The target is a DUF2017 family protein from an Actinomycetes bacterium.

Target sequence: MGHDAAGQVVGRRIRRHRKGHVIVDLDEHERRILRDLAEQLRALLLDGSEPSLRRLFPTAHPDDEVKEREYQSLVHDNLLEHRLATLDEFEATLDAATLTVAQTERWMTALNDLRLVLGTLLDVSEDSVEFDPDAEDAFSQAVYHFLGGLLEQVVDVLFSTLPPPAK

Starting binder sequence: MTVLEILRELRKVVSDEKFERFAKKIRRAILHNMDNYNLFYRVQYFVDKDGKLDVEKVIEFLDSLR

The predicted pose of the binder on its target:
């Protein structure tokens, strides 16, 4: 496994090629983990009642039940369709050795959605900064930190594609 | 709207110094603050009457983050 003692991804697994495409250096086991997680998230999204999804469907009008109900009726199906389409694109590219920048943006969204749901299930707070390998849920925590490390590399590759300053 | 599209729009209208600060805040929200990331999803709905990103509202939101 490409992790150090803190559960961080070791080495540059997501790299920008000088020609502009993105190299994905993951082995078959790691790609299978990501595919299994994506399939589980799709099932949760289609079920629709899972509390761990709360972070994917944010409240817009917390002080007005009528407005919030109207907002959710207009937006929820649109958000759901968007997330399912993102998972489709992510799964379609999980075995690729290289990605376009656009495909890498899909990876960022998918990895982040997976991490949000798993983090909610693990009750991770914004103050959680250290992995405990002796915890009862240590494997799930290791997967969470794997997703976080991979997401960090994806974000940094994508941010490196931003245009130079206008001035 | 994607994070890169938001960042590209911000780069057009803010100083290099402010852009660096906003990019760092966005990166931190994505990587380290699940509740701030949830609010970030809401930013993609800050659009004007023509369906384009309302950059002034995005800047206001980002300025409100620590």
């Amino acid at each position: 496994m490409g992790h150090d003692a803190a559960g961080q991804v070791v080495g540059r697994r997501i790299r920008r090629h000088r020609k502009g495409h993105v190299i994905v250096d993951l082995d078959e086991h790691e790609r299978r983990i990501l595919r299994d997680l994506a399939e589980q998230l799709r099932a949760l999204l289609l079920d629709g009642s899972e509390p761990s999804l709360r972070r994917l469907f944010p409240t817009a009008h917390p002080d007005d039940e009528v407005k919030e109900r109207e907002y959710q009726s207009l937006v929820h199906d649109n958000l759901l369709e968007h997330r399912l389409a993102t998972l489709d694109e992510f799964e379609a590219t999980l075995d690729a050795a290289t990605l376009t920048v656009a495909q890498t943006e899909r990876w960022m969204t998918a990895l982040n959605d997976l991490r949000l749901v798993l983090g909610t299930l693990l009750d991770v707070s914004e103050d959680s900064v250290e992995f405990d390998p002796d915890a009862e849920d240590a494997f799930s925590q290791a997967v969470y930190h794997f997703l976080g490390g991979l997401l960090e590399q994806v974000v940094d590759v994508l941010f490196s594609t931003l245009p130079p300053p206008a001035k | 709207m994607t994070v890169l599209e938001i960042l590209r729009e911000l780069r057009k209208v803010v100083s290099d110094e402010k852009f660096e600060r906003f990019a760092k805040k966005i990166r931190r929200a994505i990587l380290h603050n699940m509740d701030n990331y949830n609010l970030f999803y809401r930013v993609q709905y800050f659009v004007d009457k023509d369906g384009k990103l309302d950059v002034e509202k995005v800047i206001e939101f980002l300025d409100s983050l620590r």

All structures and effects described here come from computational predictions assessed at the binding interface, not from measurements.

Predicted binding to the target after Thr2Ser in the binder: about the same. Thr2, in the loop before helix 1, hydrogen bonds to target Glu105 and rests against it. Serine keeps the hydroxyl and the bond, but lacks the methyl group and loses the packing. Binder Asn33 also lets go of target Glu126. The starting design remains the running best.

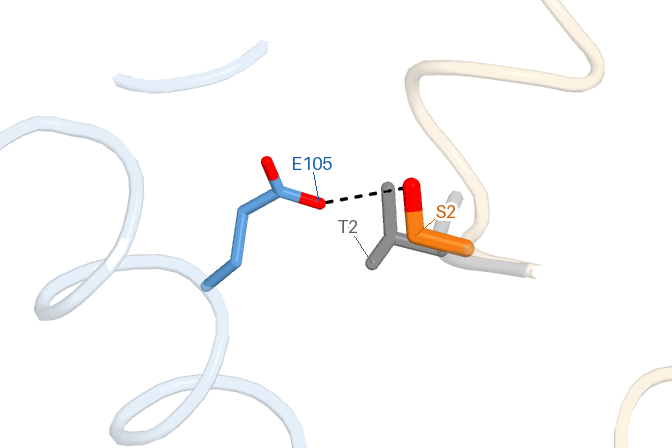
Thr2Ser beside target Glu105, with the old side chain in gray, the new one in orange and the target in blue. In every panel, a dashed line is a polar contact in that particular model; a bond that most other predictions lack is treated as absent in the text.

Checked in silico, Tyr37Met looks like a wash. In helix 3, the binder's tyrosine lies against target Asn112 and Leu116, whereas the flexible methionine meets target Pro58 instead. One contact may roughly make up for the others, and the change is not kept.

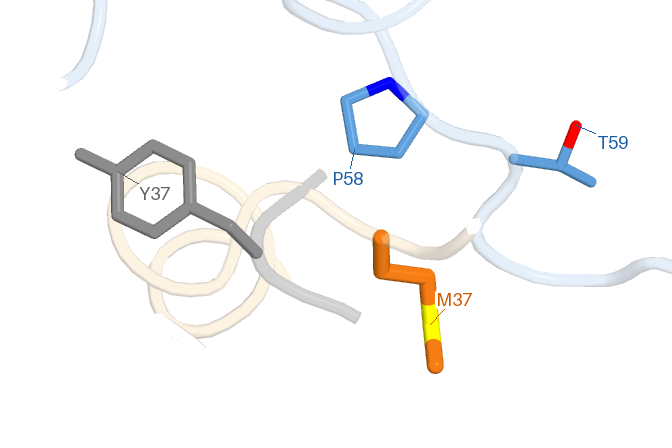
Tyr37Met near target Pro58 and Thr59, with the old binder overlaid on the new pose.

With Met34Ala, binding is expected to increase relative to the running best. The long helix 3 methionine touches target Arg55, Leu116 and Gly119. Alanine retains only Leu116 of these, and its backbone hydrogen bonds to target Glu126, which parts from binder Asn33. Binder Ile26 now meets target Phe159, and binder Asn38 bonds to target Arg83. A smaller side chain may let the helices settle more comfortably. This design becomes the running best.

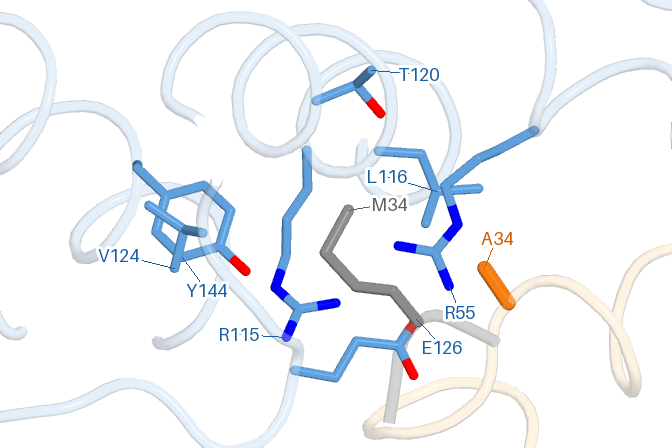
Met34Ala among target residues including Arg55, Leu116 and Glu126.

Modelled binding after Thr2Ser, now on top of Met34Ala: improved. Serine again keeps the hydrogen bond to target Glu105 and gives up the packing. This time, binder Arg42 also gains a bond to the backbone of target Pro58. That distant bond may contribute, but the local contacts do not explain the different outcome. Thr2Ser+Met34Ala is carried forward as the running best.

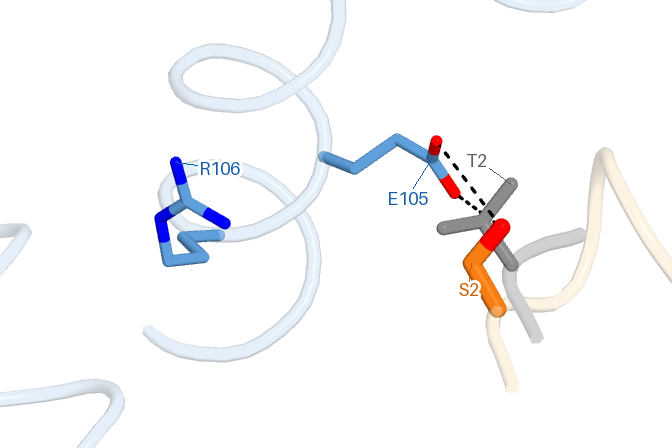
Thr2Ser with target Glu105 and Arg106.

In silico, Asp35Ser looks like a downgrade. The helix 3 aspartate forms a salt bridge with target Arg55, which the shorter, neutral serine hardly reaches. Binder Asn33 picks up target Leu116, but binder Ile30, Ala34 and Leu39 lose their respective contacts with target Phe159, Leu116 and Pro58. The charge pair probably helps seat this helix, and Asp35 stays.

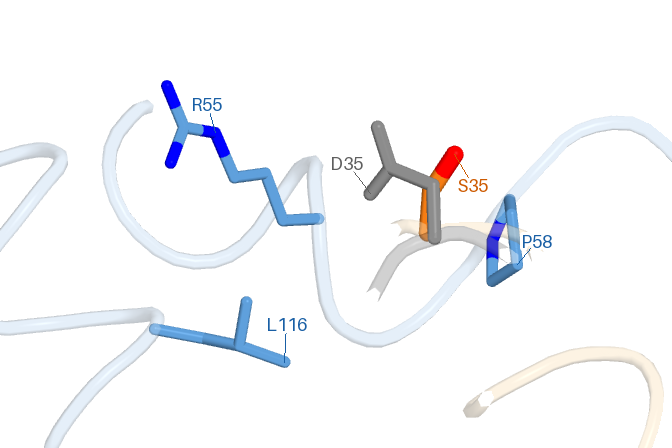
Asp35Ser with target Arg55, Pro58 and Leu116.

Once Tyr37Met is added to Thr2Ser+Met34Ala, binding is expected to fall far below the running best. Here the tyrosine sits against target Asn112, and methionine moves to target Leu116. Binder Tyr41 gains contacts with target Pro58, Arg83 and Asp113, but binder Asn38 loses its hold on target Arg55 and Pro58, and binder Ile30 leaves target Phe159. Since the same change is neutral in the starting design, the ring's value seems to depend on its surroundings. The change is dropped.

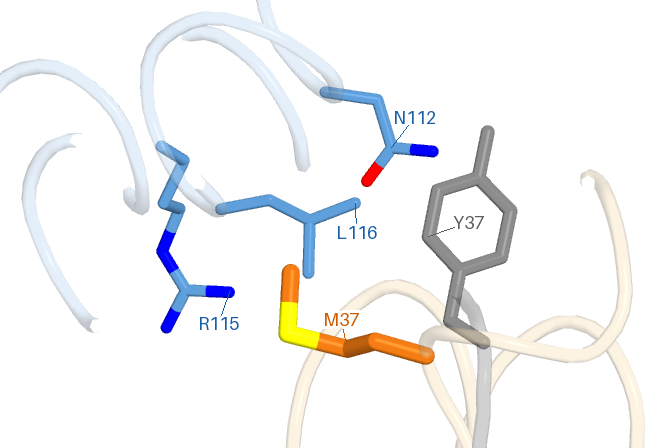
Tyr37Met near target Asn112, Arg115 and Leu116, with the old binder overlaid on the new pose.

Predicted binding after Arg11Asn: reduced. From helix 1, the arginine reaches a proline-rich target loop, hydrogen bonding to the backbone of Pro164 and lying along Pro165. Asparagine only grazes target Pro163, and is probably too short to do either job. Binder Phe19 also loses target Leu162, and binder Asn38 its bond to target Arg83. Arg11 is retained.

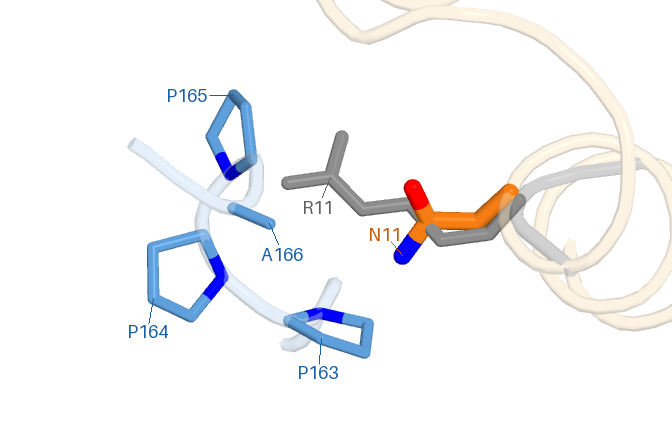
Arg11Asn beside target Pro163, Pro164, Pro165 and Ala166.

Checked computationally, His32Asn looks like a major downgrade. The histidine, in helix 2, has no consistent partner on the target, and asparagine merely brushes target Glu126. Yet the whole binder shifts: its Asp35 loses the salt bridge with target Arg55 and ends up near the like charge of Glu126, while packing around binder Ile30 and Ala34 rearranges. His32 may support the binding pose indirectly, although its contacts do not show how. It stays in place.

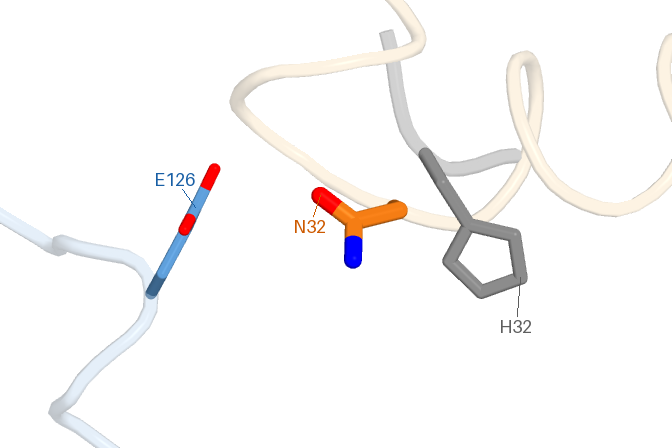
His32Asn with target Glu126.

With Ile26Val, binding is expected to decrease relative to the running best. The helix 2 isoleucine only skims target Phe159, and the smaller valine actually makes fuller contact. Other gains include a salt bridge from binder Arg8 to target Glu105. However, binder Leu39 and Arg42 both disengage from target Pro58. Those losses may outweigh the gains, since the local packing does not explain the decline. The change is set aside.

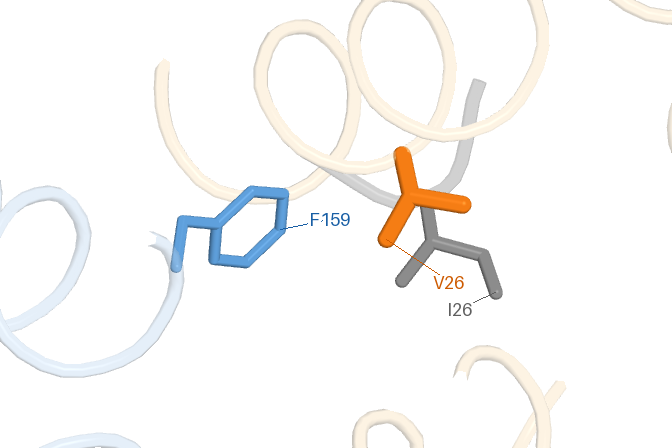
Ile26Val with target Phe159.

Computed binding after Asn38Ile: sharply reduced. This helix 3 asparagine hydrogen bonds to target Arg83 and to the backbone of target Arg55, while resting on target Pro58. Isoleucine fits against Arg55 and Pro58, but its hydrocarbon side chain can make neither bond. Binder Ile30, Leu39 and Tyr41 lose packing too. The site appears to need the amide's polar groups, and Asn38 is kept.

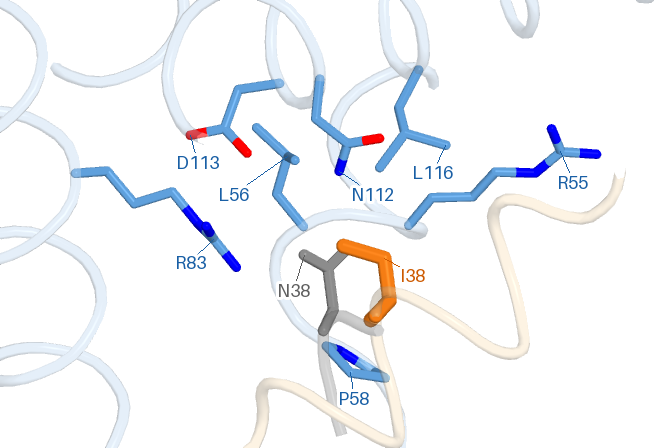
Asn38Ile among target residues including Arg55, Pro58 and Arg83.

In the model, Tyr45Phe looks like a step down. The helix 3 tyrosine leans on target Asn78, while phenylalanine makes only glancing contact with target Asn78 and His82. The bond from binder Arg42 to target Pro58 also disappears. The hydroxyl may supply useful reach at this polar patch even without a hydrogen bond of its own to the target. The running best is unchanged.

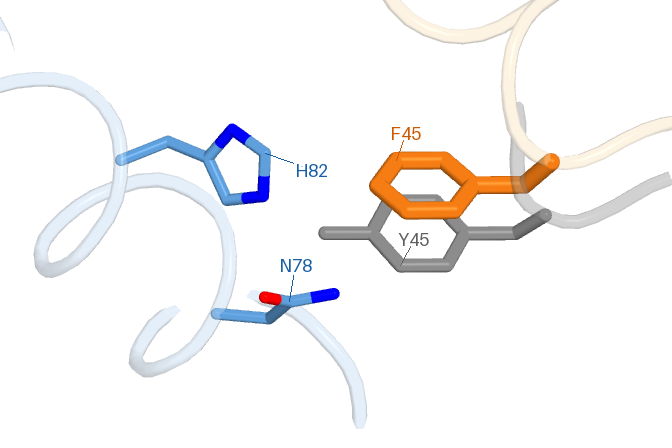
Tyr45Phe with target Asn78 and His82.

Once Arg27Ile is introduced, binding is expected to drop steeply. The helix 2 arginine forms salt bridges with target Glu152 and Asp156 and lies against target Phe159. Isoleucine offers hydrophobic contact with target Val155 and Phe159, but nothing for the two acids, which likely accounts for much of the cost. Binder Tyr41 and Arg42 also lose contacts. Arg27 stays.

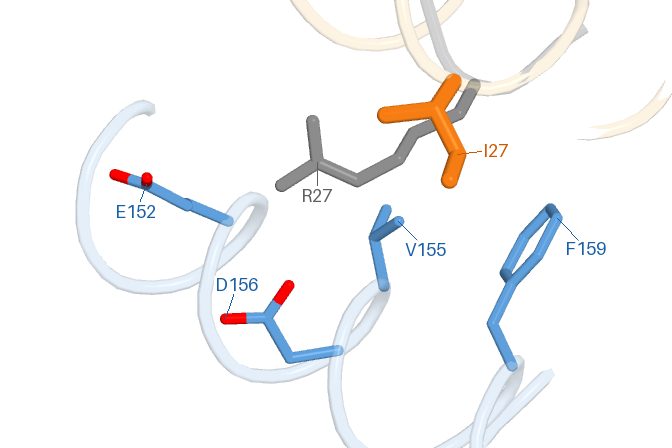
Arg27Ile with target Glu152, Val155, Asp156 and Phe159.

Predicted binding after Tyr41Gln: weaker. The helix 3 tyrosine nestles against target Leu79 and His82 and hydrogen bonds to the histidine. Glutamine finds no lasting contact, and binder Leu39 comes away from target Pro58. A flexible polar side chain apparently cannot replace a ring that both provides surface and positions a hydroxyl. This design is not carried forward.

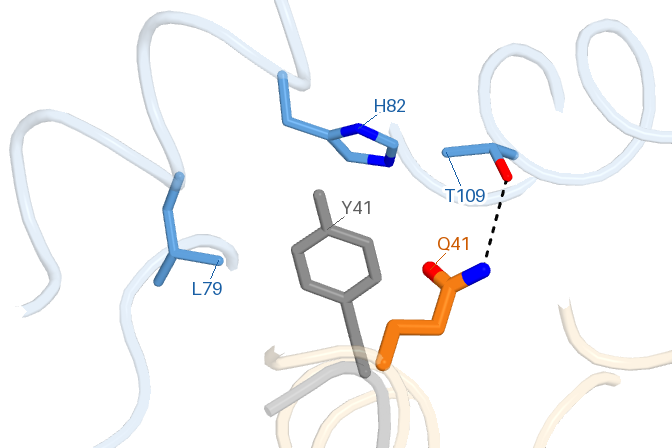
Tyr41Gln with target Leu79, His82 and Thr109.

Checked in silico, Leu4Lys looks like a large downgrade. The helix 1 leucine tucks against target Glu105, Leu158 and Leu162. Lysine leaves all three to touch and hydrogen bond with target Thr161, forming no salt bridge with Glu105. Binder Arg42 loses its bond to target Pro58 as well. The new polar contact seems poor compensation for the lost hydrophobic packing, and Leu4 remains.

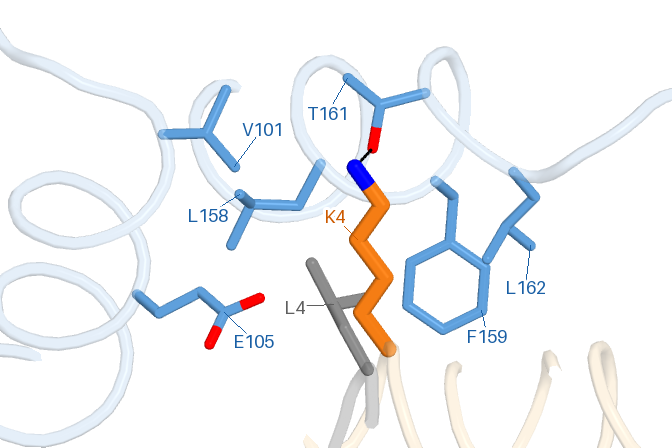
Leu4Lys among target residues including Glu105, Leu158, Thr161 and Leu162.

With Leu31Ile, binding is expected to weaken relative to the running best. This helix 2 position keeps its backbone hydrogen bond to target Arg115 and its contact with target Glu152, but trades target Leu151 for Val155. Binder Phe19 and Tyr41 lose their packing against target Leu162 and His82, respectively. As the two side chains are isomers, the position of the branch probably matters. The leucine is retained.

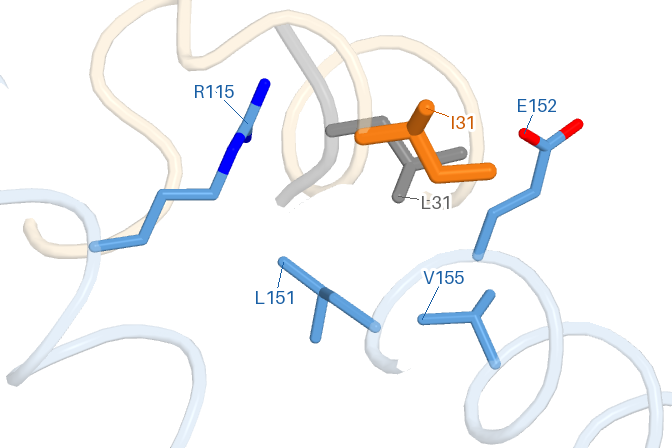
Leu31Ile with target Arg115, Leu151, Glu152 and Val155.

Modelled binding after Arg8Glu: reduced. In helix 1, the arginine just skims target Thr161, and glutamate is similarly marginal at target Leu162. The backbone of binder Leu4 even gains a hydrogen bond to target Glu105, so the contacts do not explain the result. Reversing the charge may be unfavorable against a target that is acidic overall. The change is not kept.

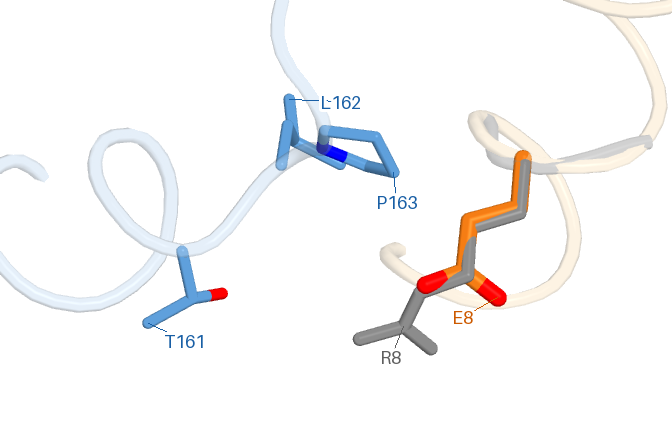
Arg8Glu with target Thr161, Leu162 and Pro163.

The best design overall is Thr2Ser+Met34Ala. It is predicted to bind far better than the starting design, and its interface is modelled with confidence.

Final binder sequence: MSVLEILRELRKVVSDEKFERFAKKIRRAILHNADNYNLFYRVQYFVDKDGKLDVEKVIEFLDSLR

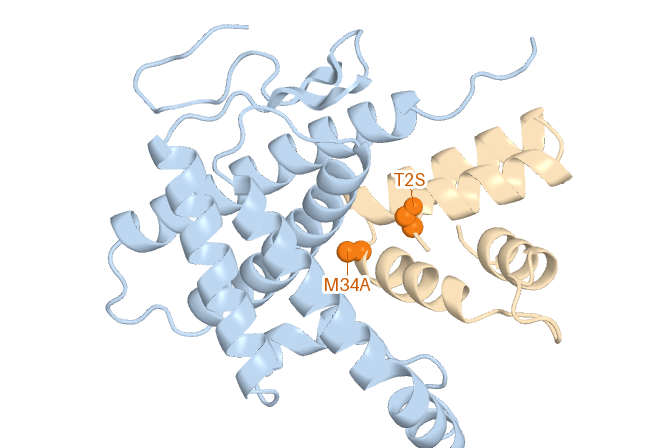
The final complex, with the target in pale blue, the binder in pale orange and the changed side chains, Ser2 and Ala34, as orange spheres.

The predictions favor a binder that covers target Leu151, Val155, Leu158, Phe159 and Leu162 with hydrophobic side chains, here Leu4, Leu7, Phe19, Ile30 and Leu31. They also favor matched charges, with binder Arg27 facing target Glu152 and Asp156, and binder Asp35 facing target Arg55. Binder helix 3 does best with a small residue at 34, a hydrogen-bonding amide at 38 and tyrosines at 37, 41 and 45, while its Leu39 and Arg42 hold target Pro58. Near the binder's N terminus, a long arginine at 11 reaches the target's proline-rich loop, and serine at 2 helps once Ala34 is present.

In the binder, the predictions argue against removing the salt bridges, trading the polar groups at 27 or 38 for hydrophobic bulk, putting lysine at 4 or glutamate at 8, and shortening Arg11. Conservative changes at 26, 31 and 45 also carry a predicted cost, and His32 is best left alone despite having no stable contact with the target.